A helical minibinder against a bacterial cupin domain

The starting design is a 75-residue helical minibinder that lies across the strands and loops of a bacterial cupin domain. Both the structures and the effects on binding described here are computed, and none has been measured.

Target sequence: MIVTVDVDGRADYRERLVHRDVVLDESGRPAYLNSQLWGTPEGLPVVGSGVDPEEVTLPWFPEPGGVRFRFFTFQPMSNGEESAATHVSSGDESAEPSNFLDAYDSARPGKHISDSVDFVHVLSGEVVLELERREVLLRPGDVVIMRGTWHKWRNEGTQPCTVSSVMVGAKRHTSDDQSH

Starting design: MNVRTQMAELKRALDELAREAKGDEYLERYIEGLQELLAELMGKSSFTFDDYFAVGFIMQEISYVKYRVAKAAAQ

The binder's N-terminus and first helix run alongside target residues Val22 to Glu26, with backbone hydrogen bonds and a salt bridge from binder Arg4 to target Glu26. The second helix touches target Tyr104. The third helix supplies most of the contacts, reaching from Phe74 and Met77 of the target, past Val23 and Tyr32, to the loop that runs from Leu58 to Phe61. Every edit is in the binder, and each design is compared with the parent sequence, meaning the best one so far.

The first edit, E61D, shortens a third-helix glutamate that hydrogen-bonds to the backbone of target Trp60. It is predicted to be neutral. The binder shifts, and the aspartate only grazes target Pro59 and Trp60. The lost hydrogen bond seems to be worth little, and the parent sequence stays.

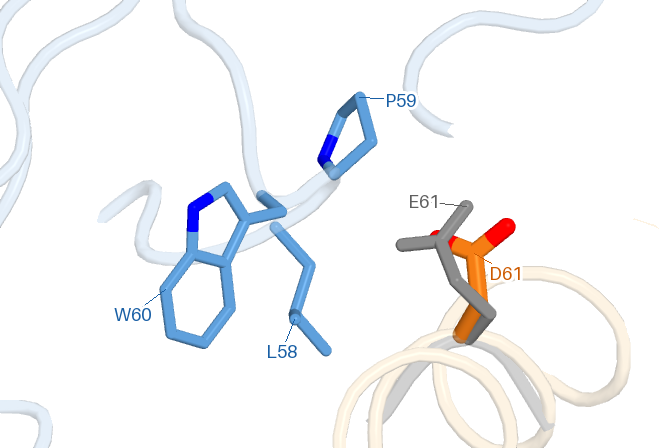
E61D beside target Leu58, Pro59 and Trp60, with the old side chain in gray, the new one in orange and target residues in blue. In every panel, a dashed line is a polar contact in that particular model; the text counts only contacts that most of the models share.

Y52F removes the hydroxyl from a third-helix tyrosine that rests against target Val23, Asp25 and Ala31. Computed binding is essentially unchanged. Phenylalanine keeps the same neighbors, which suggests that the ring does the packing and the hydroxyl is dispensable. The edit is not kept.

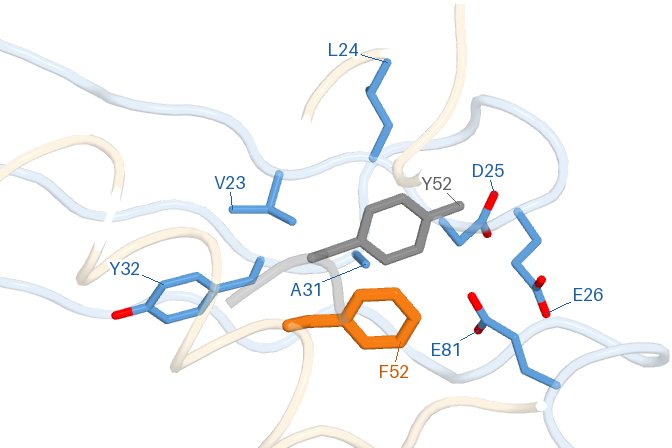
Y52F with target Val23, Asp25, Ala31 and nearby residues.

Further along that helix, binder Phe57 lies against target Trp60 and Phe61, and F57N replaces it with a small amide. This is predicted to be strongly deleterious. The complex no longer has a reliable placement, so there are no new contacts to read. Asparagine probably lacks the size and nonpolar surface to cover these aromatic rings.

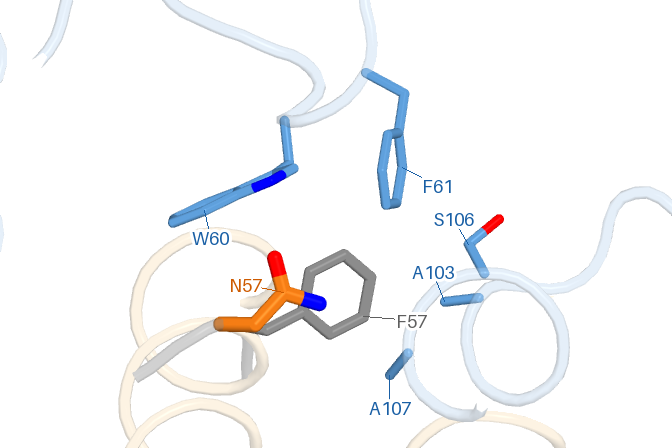
F57N laid onto the parent's pose, near target Trp60 and Phe61.

F57Q puts a longer amide in place of the same ring, again facing target Trp60 and Phe61. The design ranks worse than the parent sequence. The binder moves, and the glutamine makes only glancing contact with target Phe61. An extra methylene is apparently no substitute for a broad aromatic face.

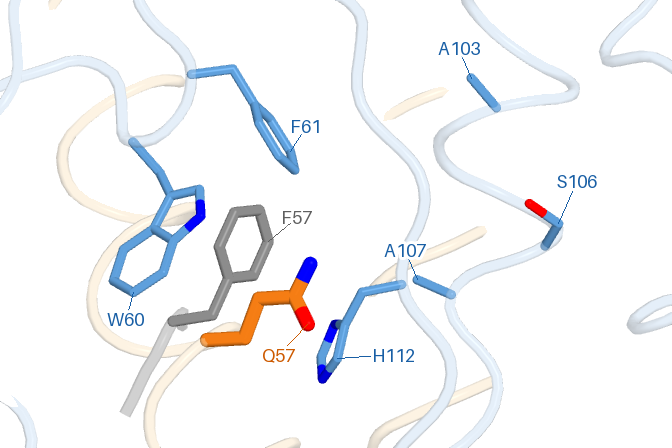
F57Q near target Trp60, Phe61 and Ala103.

Binder Gln60, also in the third helix, hydrogen-bonds to target Gln36 and leans on target Trp60. Q60G removes its side chain altogether, and the predicted effect is neutral. Glycine is left just within reach of target Asp21 and Leu58. Since glycine also tends to destabilize helices, the result suggests that the glutamine's contacts add little. The parent sequence is unchanged.

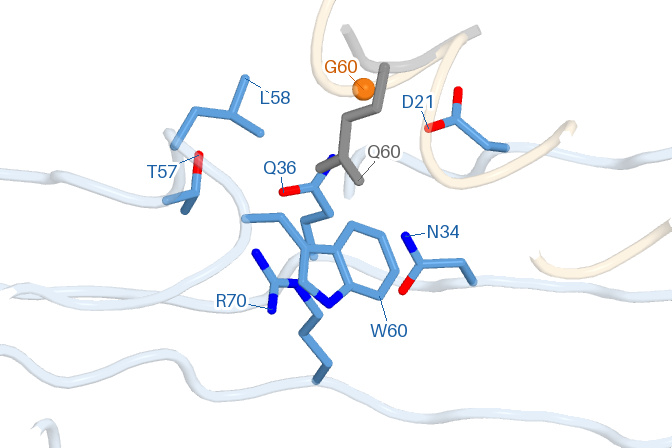
Q60G among target Asp21, Gln36, Leu58 and Trp60.

N2W + Q60Y introduces aromatic residues at separate sites. Binder Asn2, in the N-terminal loop, hydrogen-bonds to the backbone of target Glu26, while Gln60 meets target Gln36 and Trp60. Together the edits are expected to reduce affinity sharply. Trp2 settles against target Leu24 and Gly28, and Tyr60 hydrogen-bonds to target Gln36, Arg70 and the Thr57 backbone. However, the binder shifts, the Asn2 hydrogen bond is gone, and binder Phe47 leaves target Glu26. The new contacts may come at the expense of the overall fit, though neither edit can be singled out.

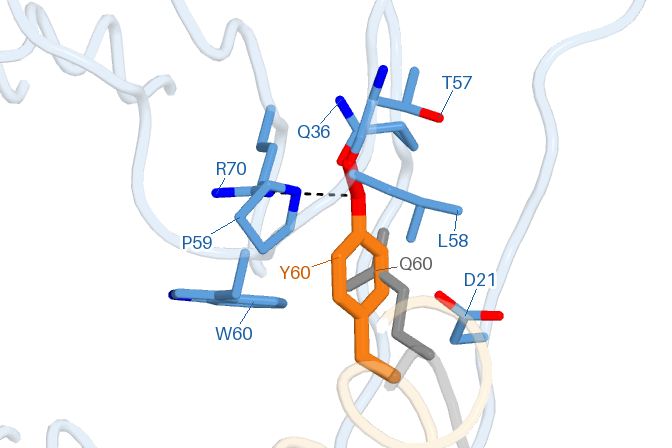
Q60Y with target Gln36, Thr57, Trp60 and Arg70.

F57R swaps the ring that faces target Trp60 and Phe61 for a long, positively charged side chain. Computed binding goes down. Arginine still lies against both aromatics, and in the shifted pose binder Phe53 reaches target Phe72, so lost neighbors do not explain the result. Taken with the two amides, it suggests that this patch prefers a nonpolar ring to a polar or charged group.

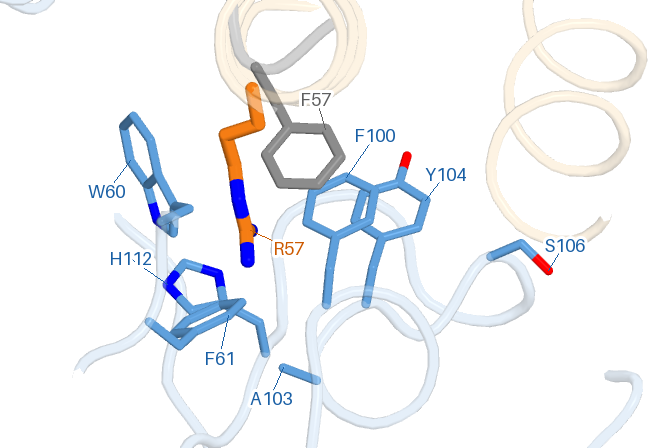
F57R beside target Trp60, Phe61 and Tyr104.

S45V changes a serine in the loop before the binder's third helix, where it only brushes target Glu26. The design ranks about level with the parent sequence and is not carried forward. Valine is just as peripheral, so its added nonpolar surface probably has nothing to bury against.

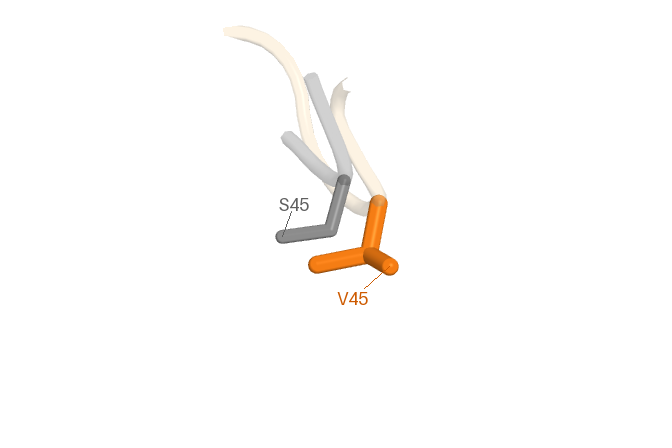
S45V, with no target residue close enough to be drawn.

In the first helix, binder Gln6 hydrogen-bonds to the backbone of target Val22 and Leu24 and also rests on Leu24. Q6I is predicted to weaken binding greatly. The isoleucine finds no lasting contact, and the binder moves. A glutamine amide can both donate and accept hydrogen bonds along an exposed strand edge, and a hydrocarbon side chain can do neither, which is the likely cause.

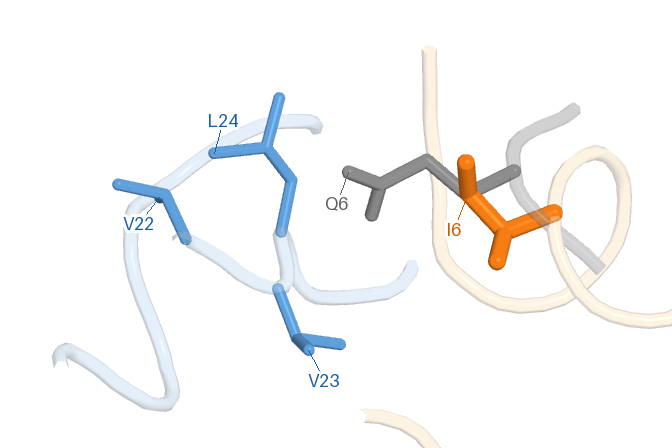
Q6I opposite target Val22, Val23 and Leu24.

E61V replaces the glutamate bonded to the target's Trp60 backbone with a small branched hydrophobe. No real change in affinity is expected, and the parent sequence stands. Valine touches target Leu58 in a shifted pose, where binder Gln60 gains hydrogen bonds to target Asn34 and Trp60. Meanwhile binder Phe57 loses target Phe61 and binder Tyr64 loses target Pro59. The gains and losses may roughly cancel.

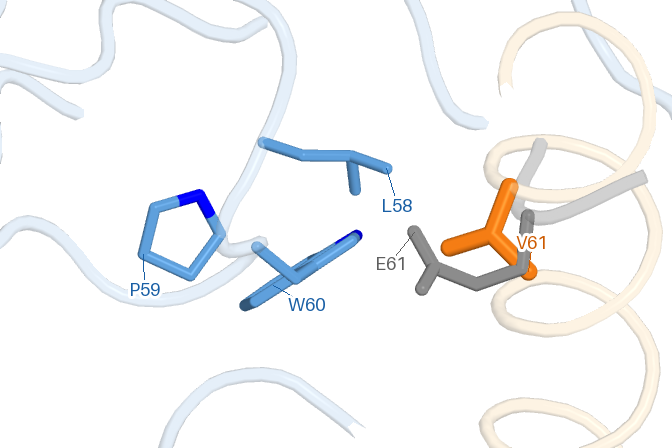
E61V next to target Leu58, Pro59 and Trp60.

Near the start of the third helix, binder Phe49 sits against target Phe74, Gln75 and Met77. F49N makes it smaller and polar, and is predicted to be beneficial. With some repositioning of the binder, the asparagine stays against Phe74 and Met77 while hydrogen-bonding to the backbone of target Gln75 and Asn155. The site looks hydrophobic from its side chains, but it appears to offer backbone partners that a phenyl ring cannot use. This design becomes the parent sequence.

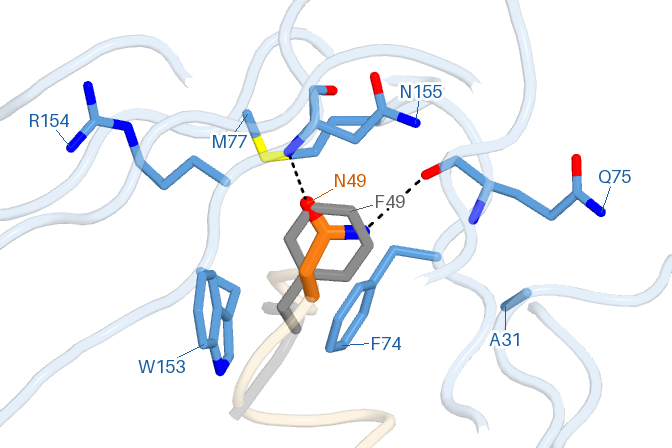
F49N among target Phe74, Gln75, Met77 and Asn155.

L41F + Y64D enlarges a second-helix leucine that grazes target Phe100 and puts an acid in place of the third-helix tyrosine lying on target Leu58 and Pro59. The pair ranks far worse. Phe41 does come to rest on Phe100, but Asp64 keeps only Leu58, and the pose changes. Losing the ring against the proline is a plausible cause, although this design cannot separate the two edits.

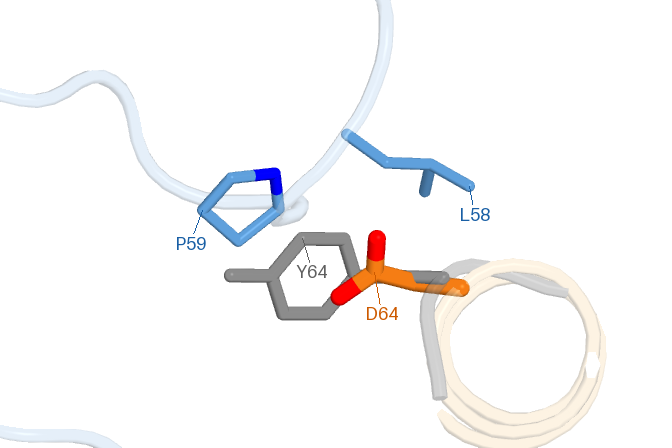
Y64D beside target Leu58 and Pro59.

Y64E, on its own, trades that tyrosine on target Leu58 and Pro59 for a longer acid. Computed binding falls steeply, and no dependable pose emerges. Aromatic rings stack well on proline, whereas a carboxylate is costly to bury against nonpolar residues. That reading fits both acids tried here, though it leaves the effect of L41F unknown.

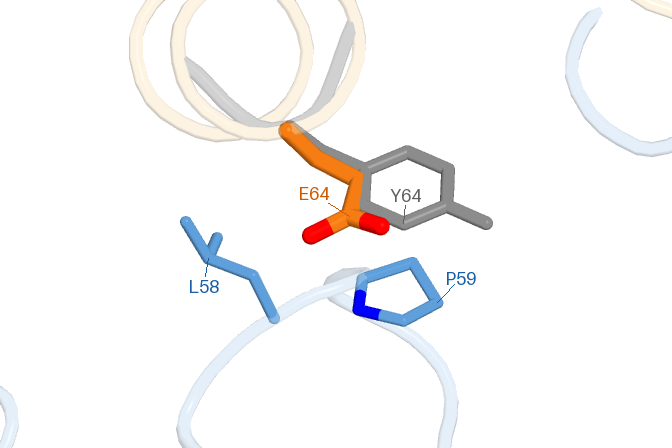
Y64E laid onto the parent's pose, by target Leu58 and Pro59.

Q6I now comes up in the parent sequence that carries Asn49, where Gln6 still bonds to the backbone of target Val22 and Leu24. It is predicted to be severely deleterious here too. Isoleucine has no stable partner, and as the binder shifts, its Met1 leaves target Leu24, while Asn2 and Val3 lose their hydrogen bonds to target Glu26 and Asp25. The glutamine seems to hold the whole N-terminal segment in register.

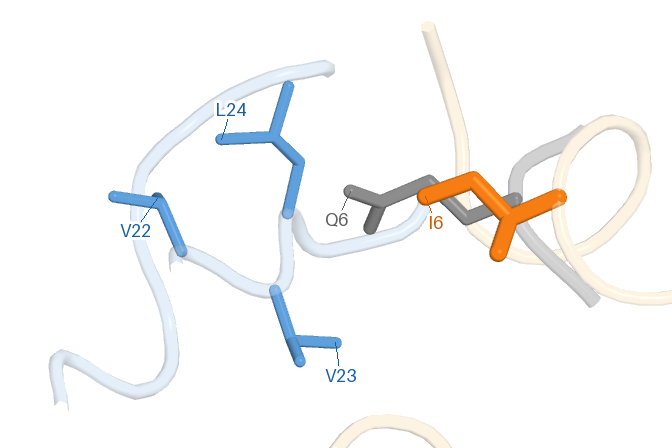
Q6I in the Asn49 background, facing target Val22, Val23 and Leu24.

F57Y + M59I makes two conservative edits in the third helix. Phe57 at this point touches target Trp60, Phe61 and Tyr104, and Met59 rests on target Val23. The combination is predicted to be neutral and is not kept. Tyr57 retains Trp60 and Phe61, while Ile59 only skims target Asp21 to Val23. This is consistent with position 57 needing a ring, although the edits could be offsetting each other.

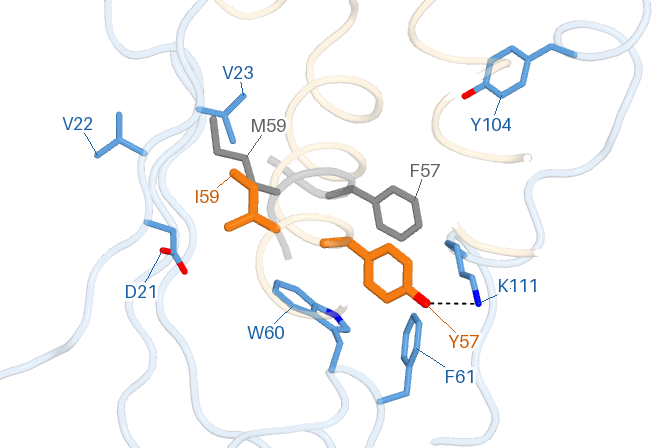
F57Y + M59I with target Asp21, Val22, Val23, Trp60 and Phe61.

Binder Phe53, in the third helix, is surrounded by target Tyr32, Trp60, Phe72, Phe74 and Tyr104. F53M exchanges its ring for a flexible thioether chain and is expected to enhance affinity. Methionine keeps all those neighbors except Tyr104, and binder Glu61 gains contact with target Pro59. The contacts alone do not explain the gain, but a pliable side chain may fit this aromatic pocket more easily than a rigid ring. The edit joins F49N in the parent sequence.

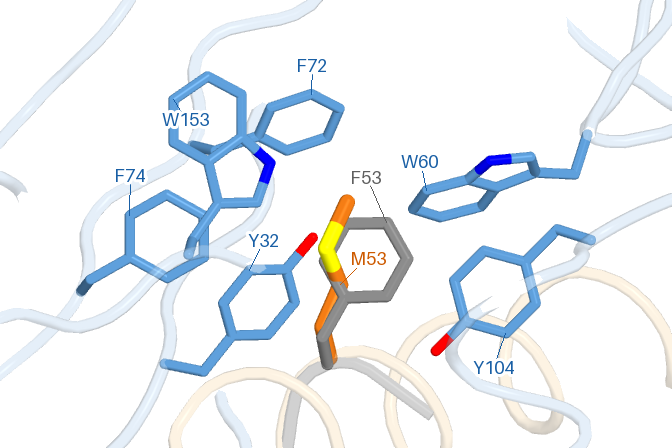
F53M among target Tyr32, Trp60, Phe72 and Phe74.

Y30M + S63R alters two residues at the margin of the interface: Tyr30 in the second helix is just touching target Pro59, and Ser63 in the third is just touching target Leu58. The pair is predicted to strengthen binding, and both edits are carried forward. Met30 remains marginal, but Arg63 forms a salt bridge with target Asp21 and hydrogen-bonds to target His19 and Gln36. Binder Met59 also gains contact with Asp21. The arginine's reach into this polar patch is the more obvious explanation, but neither edit is tested alone.

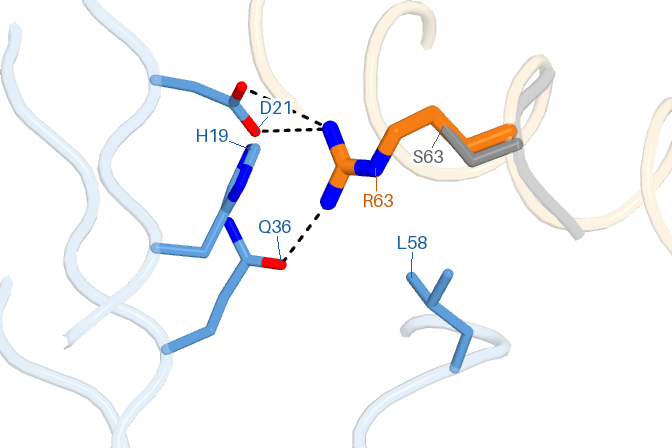
S63R with target His19, Asp21, Gln36 and Leu58.

M30R places a charge at the second-helix position where methionine lightly touches target Pro59 and Tyr104. Computed binding holds about steady, so Met30 stays. The arginine lies against Pro59, and binder Gln60 gains a hydrogen bond to target Gln36, while binder Glu61 loses its packing against target Trp60. This edge position seems to accept either long side chain.

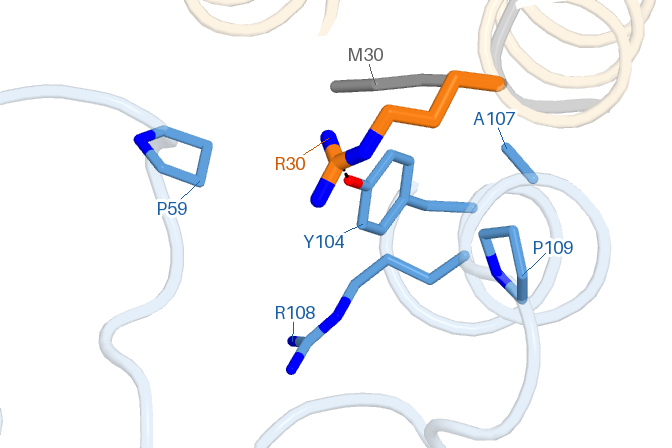
M30R near target Pro59, Tyr104 and Arg108.

The best design overall carries Y30M + F49N + F53M + S63R. It ranks far better than the starting design, and its interface is predicted with confidence.

Final design: MNVRTQMAELKRALDELAREAKGDEYLERMIEGLQELLAELMGKSSFTNDDYMAVGFIMQEIRYVKYRVAKAAAQ

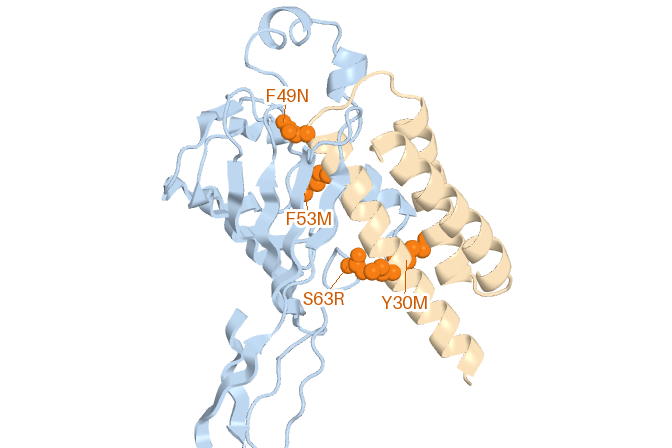
The final complex, with the target in pale blue, the binder in pale orange and side chains that differ from the start as orange spheres.

For this target, the predictions favor a binder that pairs with exposed backbone and covers the nonpolar patches with suitably shaped side chains. Glutamine at binder position 6 satisfies the strand edge at target Val22 and Leu24, and asparagine at 49 reaches the backbone of target Gln75 and Asn155. Between them, methionine is preferred to phenylalanine at 53, in the pocket lined by target Tyr32, Trp60, Phe72 and Phe74. Aromatic rings are favored at 57, against target Trp60 and Phe61, and at 64, against target Leu58 and Pro59. Arginine at 63 appears to suit the patch around target Asp21, with the caveat that it arrives together with Met30.

Binder positions 30, 45 and 61 tolerate the substitutions tried, 52 can do without its hydroxyl, and 60 can lose its side chain. The predictions argue against isoleucine at 6, amides or arginine at 57, acids at 64, and the combination of bulky aromatics at 2 and 60.